Biochemist: The target is the protein component of ribonuclease P, the enzyme that trims precursor tRNAs, from a Hydrogenedentes bacterium.

Its sequence is: MPGIFGFPKKYRLRKKKEFDYVFKNGKRISGRGLVCYWLEDESMGYKLGIVVPRKVGCAVVRNRIKRYIREYYRLHRPFFKKVGALIVVARPQVGEWTHREIDAELDSLLKQEGILDG

The starting minibinder, 87 residues long, is: MSKEELVKEAAKLIEEAYKEGNKDKMLKIAVKALKELGMSEEEINELAEFIAEKGNEEAMQYLLVMLYFMGGPPEVSPEDFEDILNQ

Co-folded model of the target and the binder:
């Protein structure tokens, strides 16, 4: 399975217009440490944007948090019941979170929105 | 001041204004920086209208992302540009 060590570029939100569109038209789903913006849109396809501000931690910490979020998305995206764009924004406290805590919150938020089965 | 330095300073000031609960101050800081970074007056007006009805955290999150895009290299995501700023 060559994909377990990488995150395919085809699933990345890249352009300002794409982020802007999701912020303006998507639904905000707020957890304790993560905030998700979700826009169901067949034409965009499956897209992920990740925002981990510097207040979360140093570069090593922020890269680790980004990696956890990308890994979750790669593993669960095939089971999504809806097609669309997802932006995940980390709050500062997430710098202290484990991989399991991030997985659990993403699971809860995406199930709440019906993106995954509950 | 370089684009990278402008973004870093504006982001710091926006976060400070957020801690004060002052959305108007966040917007004023963002508008000044985004205009200097080349965002059009029309897009700035749309941005201001969009965040007028939003809570402070949502406004901050949106403003920071737009700031990172305007200050970063073309086609670089905010997550990658933020890391460049902190090297």
């Amino acid at each position: 399975m060559p994909g377990i060590f990488g995150f395919p570029k085809k699933y990345r939100l890249r352009k300002k217009k794409e982020f802007d569109y999701v912020f303006k038209n998507g639904k905000r789903i707020s957890g304790r440490g993560l905030v998700c913006y979700w826009l169901e849109d067949e034409s965009m396809g499956y897209k992920l944007g990740i925002v981990v501000p510097r207040k979360v931690g140093c570069a090593v910490v922020r890269n680790r948090i980004k990696r956890y979020i990308r890994e979750y998305y790669r593993l669960h995206r095939p089971f999504f019941k809806k097609v669309g764009a997802l932006i995940v924004v980390a709050r500062p406290q997430v710098g202290e979170w484990t991989h399991r805590e991030i997985d659990a919150e993403l699971d809860s938020l995406l199930k709440q929105e019906g993106i995954l089965d509950g | 001041m370089s684009k990278e330095e402008l973004v870093k300073e504006a982001a710091k000031l926006i976060e400070e204004a957020y801690k004060e609960g002052n959305k108007d101050k966040m917007l004023k800081i963002a508008v000044k920086a985004l205009k200097e970074l080349g965002m059009s007056e029309e897009e700035i007006n749309e941005l201001a209208e969009f965040i007028a009805e939003k809570g402070n955290e949502e406004a901050m999150q949106y403003l920071l992302v737009m700031l990172y895009f305007m200050g970063g290299p073309p086609e670089v995501s905010p997550e990658d540009f933020e890391d460049i700023l902190n090297q």

What is the site like?

Structural biologist: It is strongly basic. Target residues including K16, R28, R54, K66 and R91 accompany the nonpolar F19, F23 and V51 and the acidic D20. The binder lays helix 4 across this surface, with further contacts from helices 1 and 3 and its C-terminal loop. All structures and outcomes here are computed predictions, untested by experiment.

Biochemist: Do A11E, E58Q and N86D together give the target a stronger partner than the starting design?

Structural biologist: Yes, a stronger predicted partner. In helix 1, A11 only grazes target R54, whereas E11 forms a salt bridge with it and hydrogen-bonds to its backbone. Q58 in helix 4 keeps the contacts with target R28 and Y37, while loop residue 86 lets go of target R54 and R62. The pose shifts, bringing binder L64 and Y68 against target P53 and V51. No substitution can be credited alone; all three carry forward as the reference, our best design so far.

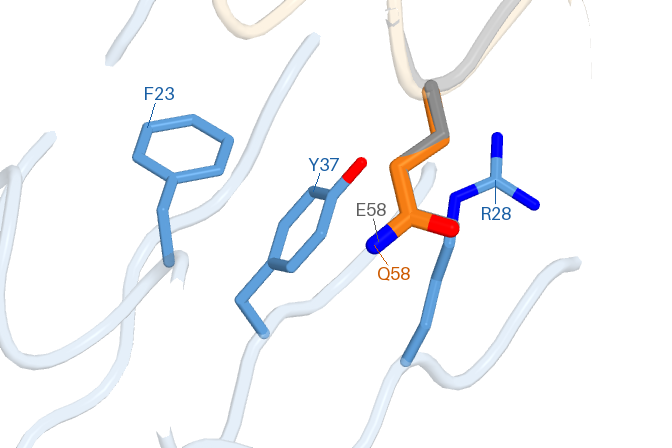
E58Q beside target F23, R28 and Y37, with the old side chain gray, the new one orange and target residues blue. Throughout, dashed lines are the polar contacts of just the one model drawn; only those that persist from model to model count as bonds in the text.

Biochemist: What do K8N, E11Q and Y62M do to binding?

Structural biologist: They greatly weaken predicted binding, leaving no reliable pose. In the reference, binder K8 and E11 meet target R54, and Y62 in helix 4 hydrogen-bonds to target D20 while resting on F23. Losing the glutamate's charge or the tyrosine's ring and hydroxyl could each matter.

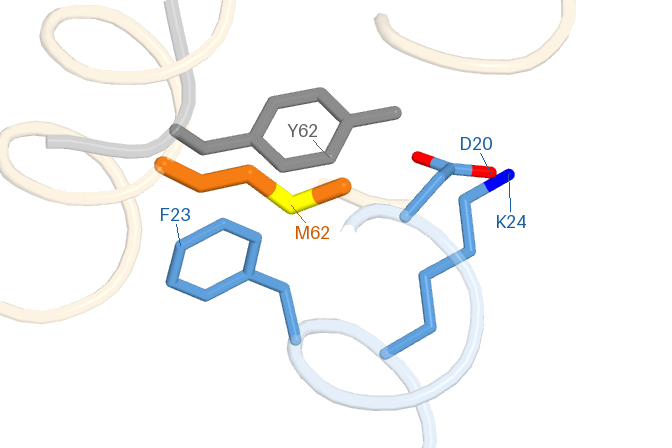
Y62M with target D20, F23 and K24.

Biochemist: Would you expect F50M to loosen the binder's hold?

Structural biologist: Yes, the modelled hold loosens sharply. F50 in helix 3 lies against target K24, and the variant has no trustworthy placement. A flat ring may support the lysine's hydrocarbon stem better than flexible methionine does.

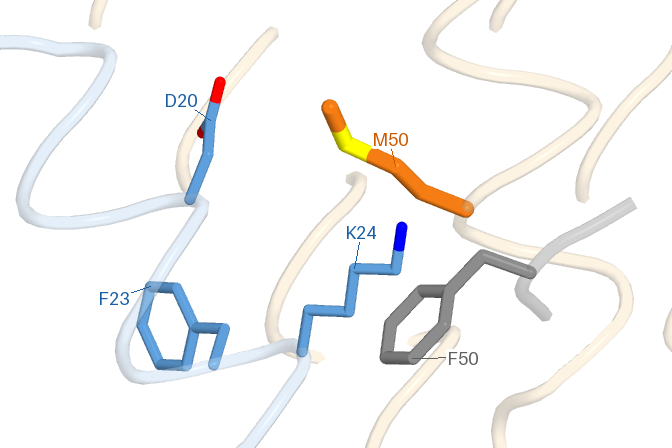
F50M with target D20, F23 and K24.

Biochemist: Would the variant with E57V, V76I and D80E be a stronger or weaker candidate?

Structural biologist: Far weaker, by prediction, with no settled pose. Valine cannot make the salt bridges that E57 in helix 4 forms with target R28 and R91. That is a plausible cause, though the two loop substitutions near target K66 may contribute.

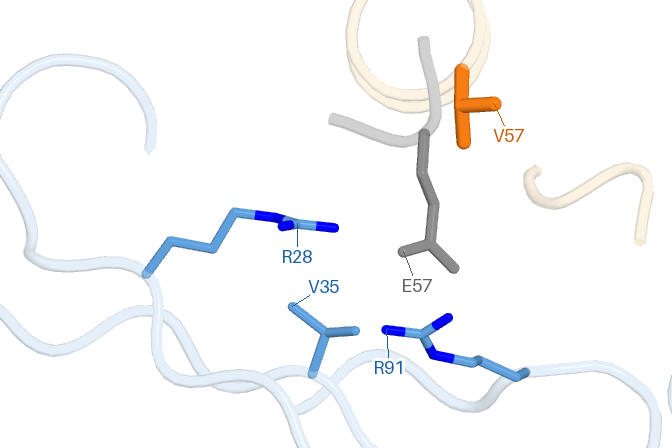
E57V with target R28, V35 and R91.

Biochemist: Characterise the effect of E43Q, Q58L and L64Y.

Structural biologist: Very unfavourable: predicted binding suffers, and the binder's placement becomes uncertain. Position 43 loses the charge that pairs with target K16, position 58 turns nonpolar beside target R28 and Y37, and position 64 grows beside target P53. Their effects cannot be separated here.

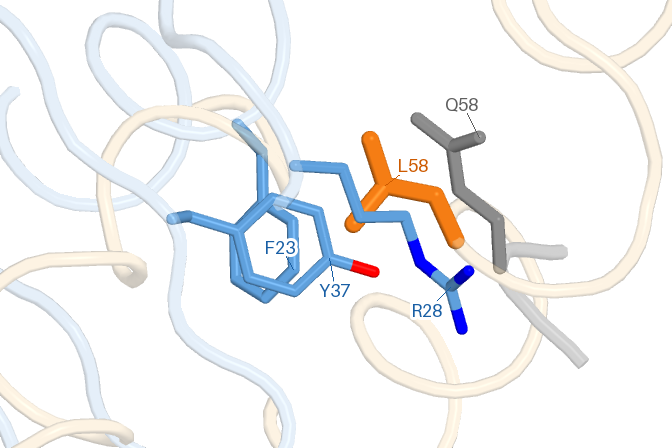
Q58L, laid onto the earlier design's pose, with target F23, R28 and Y37.

Biochemist: Does E43D give the target a stronger partner than the reference?

Structural biologist: No, a much weaker one is predicted. E43 in helix 3 forms a salt bridge with target K16, which aspartate, one carbon shorter, hardly reaches. The pose shifts, and binder Q61 loses its hydrogen bond to target R28. Charge apparently needs sufficient reach.

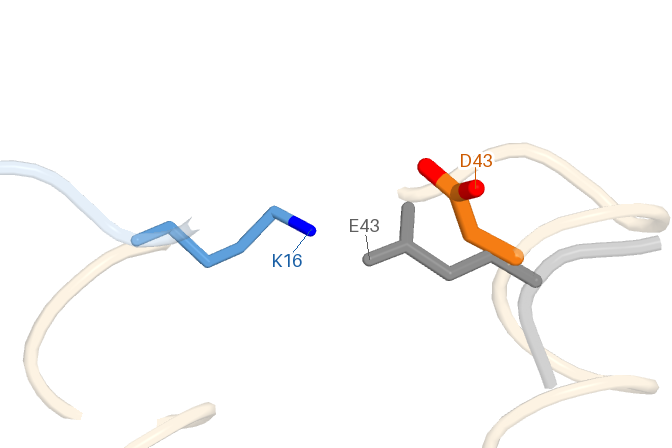
E43D with target K16.

Biochemist: What does L64F do to binding?

Structural biologist: It weakens computed binding severely. Both side chains contact target P53 from helix 4, but the pose moves and binder E11 no longer nestles against target R54. The larger, rigid ring may fit only by displacing the binder.

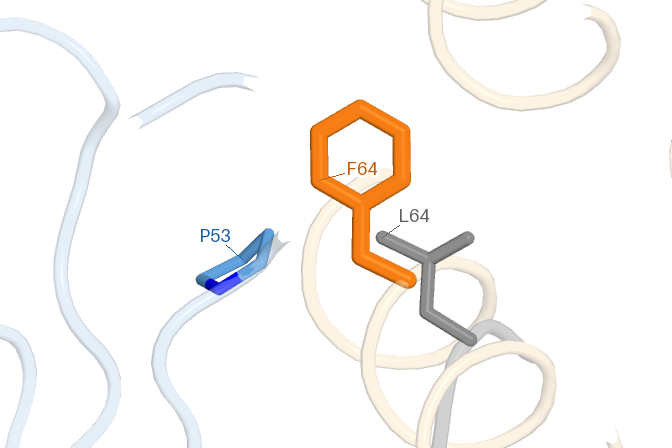
L64F with target P53.

Biochemist: Would you expect V65M to loosen the hold?

Structural biologist: Yes, it is expected to loosen greatly. V65 in helix 4 sits among target F19, F23 and V51. Methionine keeps the two rings but loses V51, and binder E11 loses its hydrogen bond to target R54. Although other binder residues gain contact with target F23, this patch seems to suit a compact, branched side chain.

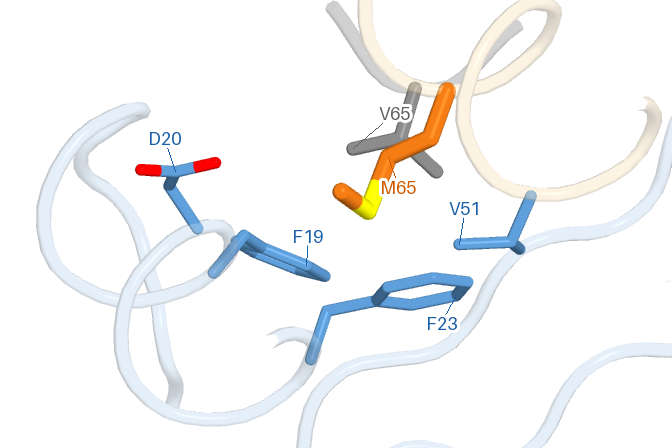
V65M with target F19, D20, F23 and V51.

Biochemist: Would Y62T make a stronger or weaker candidate?

Structural biologist: Much weaker, the prediction suggests, and no dependable pose emerges. Threonine retains a hydroxyl, but is probably too short to reach target D20 and has no ring to set against target F23.

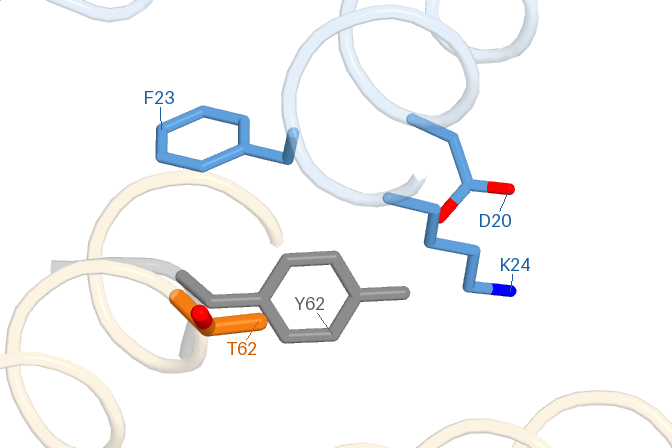
Y62T, laid onto the earlier design's pose, with target D20, F23 and K24.

Biochemist: How would you characterise F50I, Y68F and D80E together?

Structural biologist: Strongly unfavourable for modelled binding, with the pose unresolved. The variant removes the ring beside target K24, drops the hydroxyl from the tyrosine on target V51, and lengthens the acid paired with target K66. The earlier F50M result makes position 50 a suspect, without clearing the others.

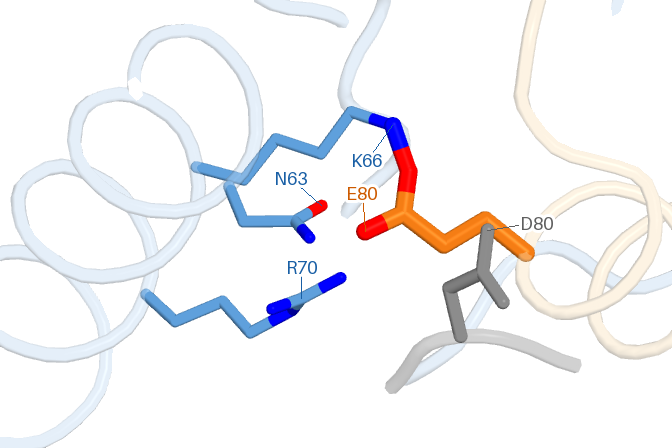
D80E with target N63, K66 and R70.

Biochemist: Does F69E give the target a stronger partner?

Structural biologist: No, a far weaker one in the prediction, with no convincing placement. F69 in helix 4 touches target R14, K15, K16 and F19. An acid might look attractive among those positive charges, but their hydrocarbon stems and the neighbouring ring probably favor a broad nonpolar surface.

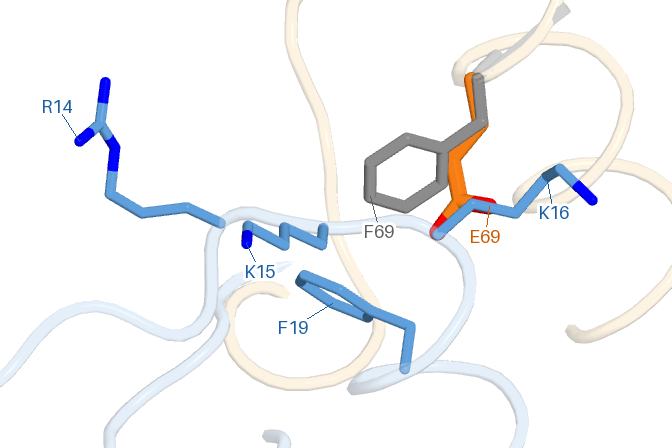
F69E, laid onto the earlier design's pose, with target R14, K15, K16 and F19.

Biochemist: What does P73W do to binding?

Structural biologist: It weakens predicted binding. The loop proline only brushes target R54, while tryptophan lies against it and binder V76 gains target V51. However, binder L64, F69 and P74 lose contact with target P53, R14 and R54, respectively. The added bulk seems to cost more than it contributes.

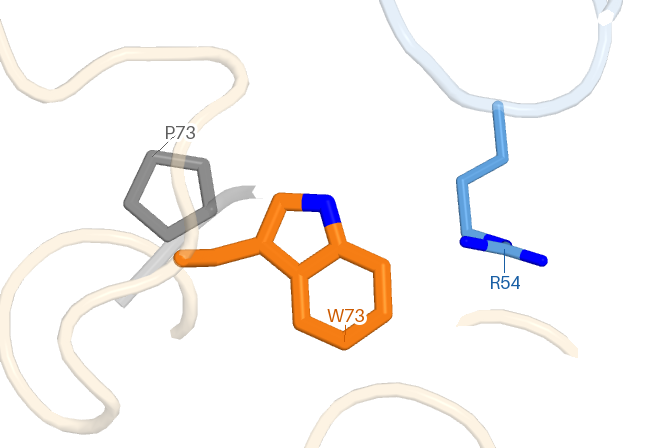
P73W with target R54.

Biochemist: Would E11D, Y62K and D80E loosen the hold?

Structural biologist: Yes, the computed hold loosens drastically, and no pose is credible. The acids facing target R54 and K66 change length, and lysine replaces the ring on target F23. Losing that tyrosine could be enough, judging from Y62T, but this variant does not isolate it.

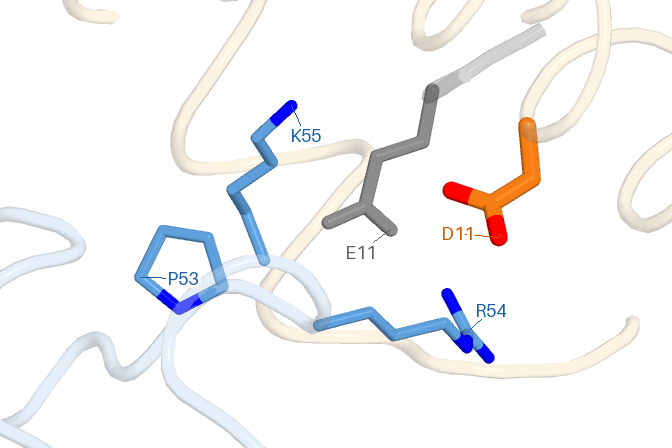
E11D, laid onto the earlier design's pose, with target P53, R54 and K55.

Biochemist: Would the E4N variant be a stronger or weaker candidate?

Structural biologist: Stronger, it seems from the prediction, so E4N carries forward into the reference. Either side chain at this helix 1 position makes only glancing contact with target R54. The contacts do not explain the gain.

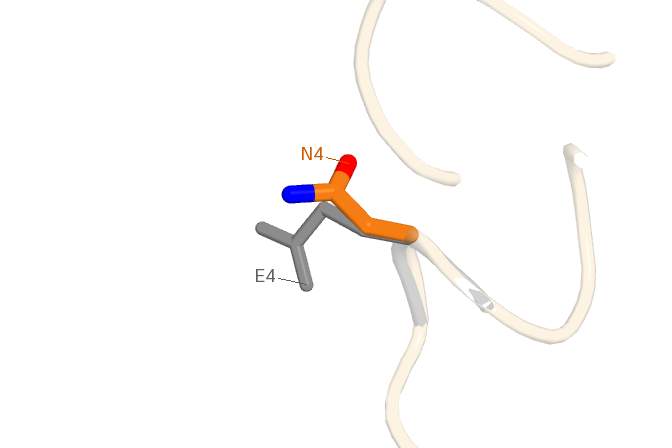
E4N, with no target residue near enough to be drawn.

Biochemist: Characterise the effect of E57Q.

Structural biologist: Highly unfavourable: modelled binding suffers and the pose becomes indeterminate. Glutamine has nearly glutamate's shape but cannot form its salt bridges with target R28 and R91. As the only substitution, it points to a need for negative charge here.

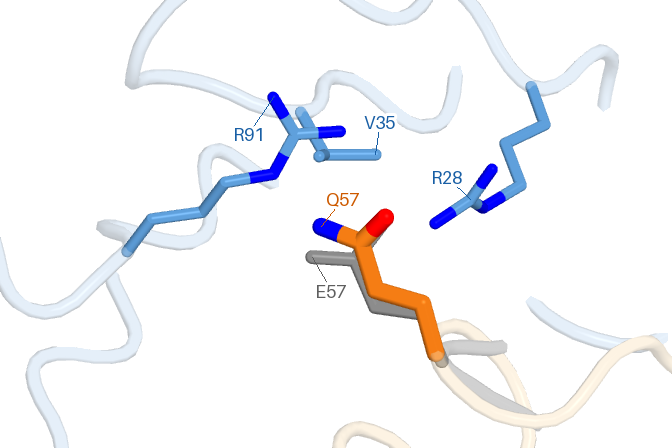
E57Q, laid onto the earlier design's pose, with target R28, V35 and R91.

Biochemist: Do K19R, E57L and V76R give the target a stronger partner?

Structural biologist: No, a much weaker predicted partner that cannot be placed reliably. Leucine removes the charge facing target R28 and R91. Binder position 19 stays positive near target K55, and position 76 becomes positive near target K66, so repulsion may add to the damage.

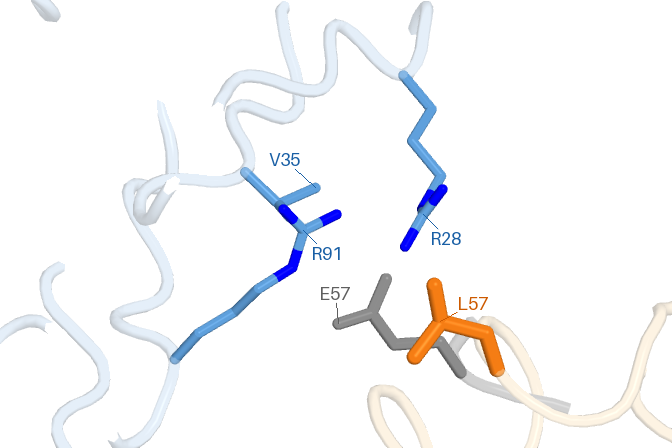
E57L, laid onto the earlier design's pose, with target R28, V35 and R91.

Biochemist: What do E57N, D80E and F81I do to binding?

Structural biologist: They weaken it greatly in the prediction, leaving the pose in doubt. In the reference's loop, D80 now touches target N63, and F81 has no consistent target contact. Neutralising position 57 again looks the likeliest cause, although the loop may share responsibility.

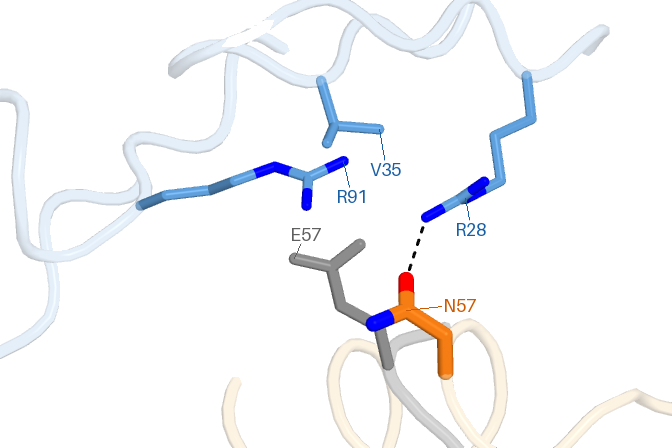
E57N with target R28, V35 and R91.

Biochemist: Would you expect Q58H, M66V and D86N to loosen the hold?

Structural biologist: Yes, a far looser hold is predicted, without a clear pose. Histidine puts a ring beside target R28 and Y37, and valine may be too short to span target K16 and D20 as binder M66 does. Binder D86 has no lasting contact to lose. The cause remains unassigned.

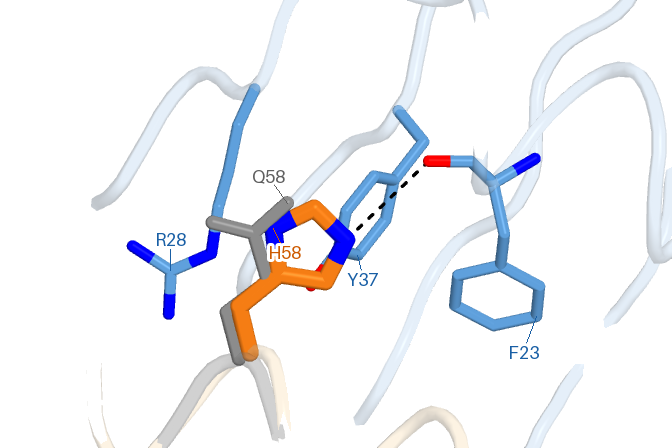
Q58H with target F23, R28 and Y37.

Biochemist: Would V7L, E11L and I84H make a stronger or weaker candidate?

Structural biologist: Neither; predicted binding is about equivalent, so the reference stays. None of the new side chains contacts the target steadily, and binder position 11 gives up its bonds to target R54. The pose shifts, and binder E79 engages target R12, I50 and K66, which may compensate.

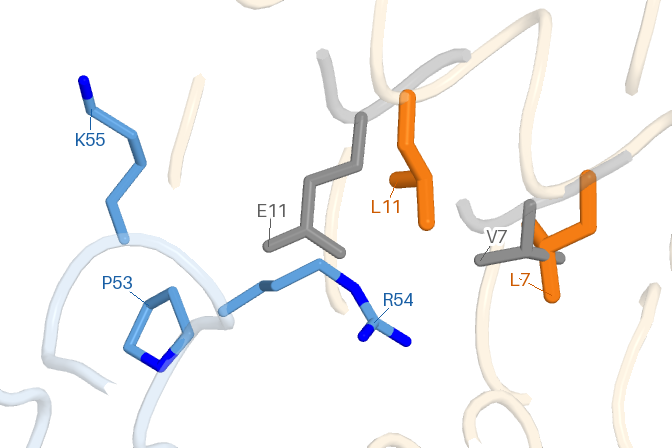
E11L and V7L with target P53, R54 and K55.

Biochemist: Which design is best overall?

Structural biologist: The one carrying E4N, A11E, E58Q and N86D, which has a confidently modelled interface and is predicted to bind far better than the start.

Its sequence is: MSKNELVKEAEKLIEEAYKEGNKDKMLKIAVKALKELGMSEEEINELAEFIAEKGNEQAMQYLLVMLYFMGGPPEVSPEDFEDILDQ

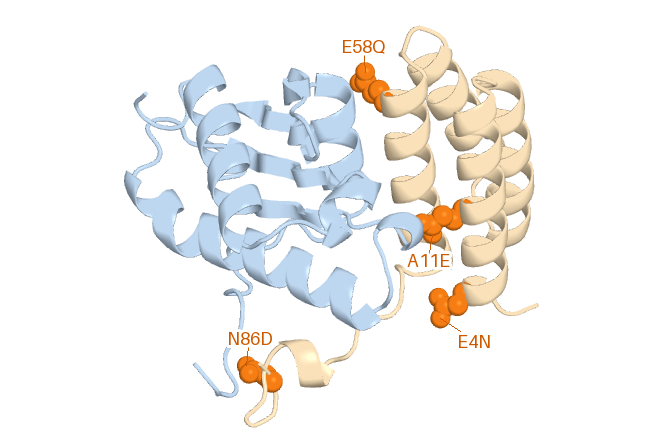
The whole final complex, with the target pale blue, the binder pale orange and side chains that differ from the start as orange spheres.

Biochemist: What does this target want from a binder?

Structural biologist: The predictions favor a closely fitted nonpolar core flanked by well-placed acids. Helix 4 carries most of the interface: tyrosine at 62 for target D20 and F23, leucine at 64 for target P53, compact valine at 65 for target F19, F23 and V51, and phenylalanine at 69 for target R14 through K16 and F19. Helix 3 adds phenylalanine at 50 against target K24.

Around that core, they favor glutamate at 57 for target R28 and R91, and glutamate's full length at 43 for target K16. Glutamate at 11 engages target R54, though it seems replaceable alongside other substitutions, and asparagine at 4 helps for unclear reasons. They argue against neutralising binder position 57, shortening 43, removing the rings at 50, 62 or 69, and adding bulk at 64, 65 or 73.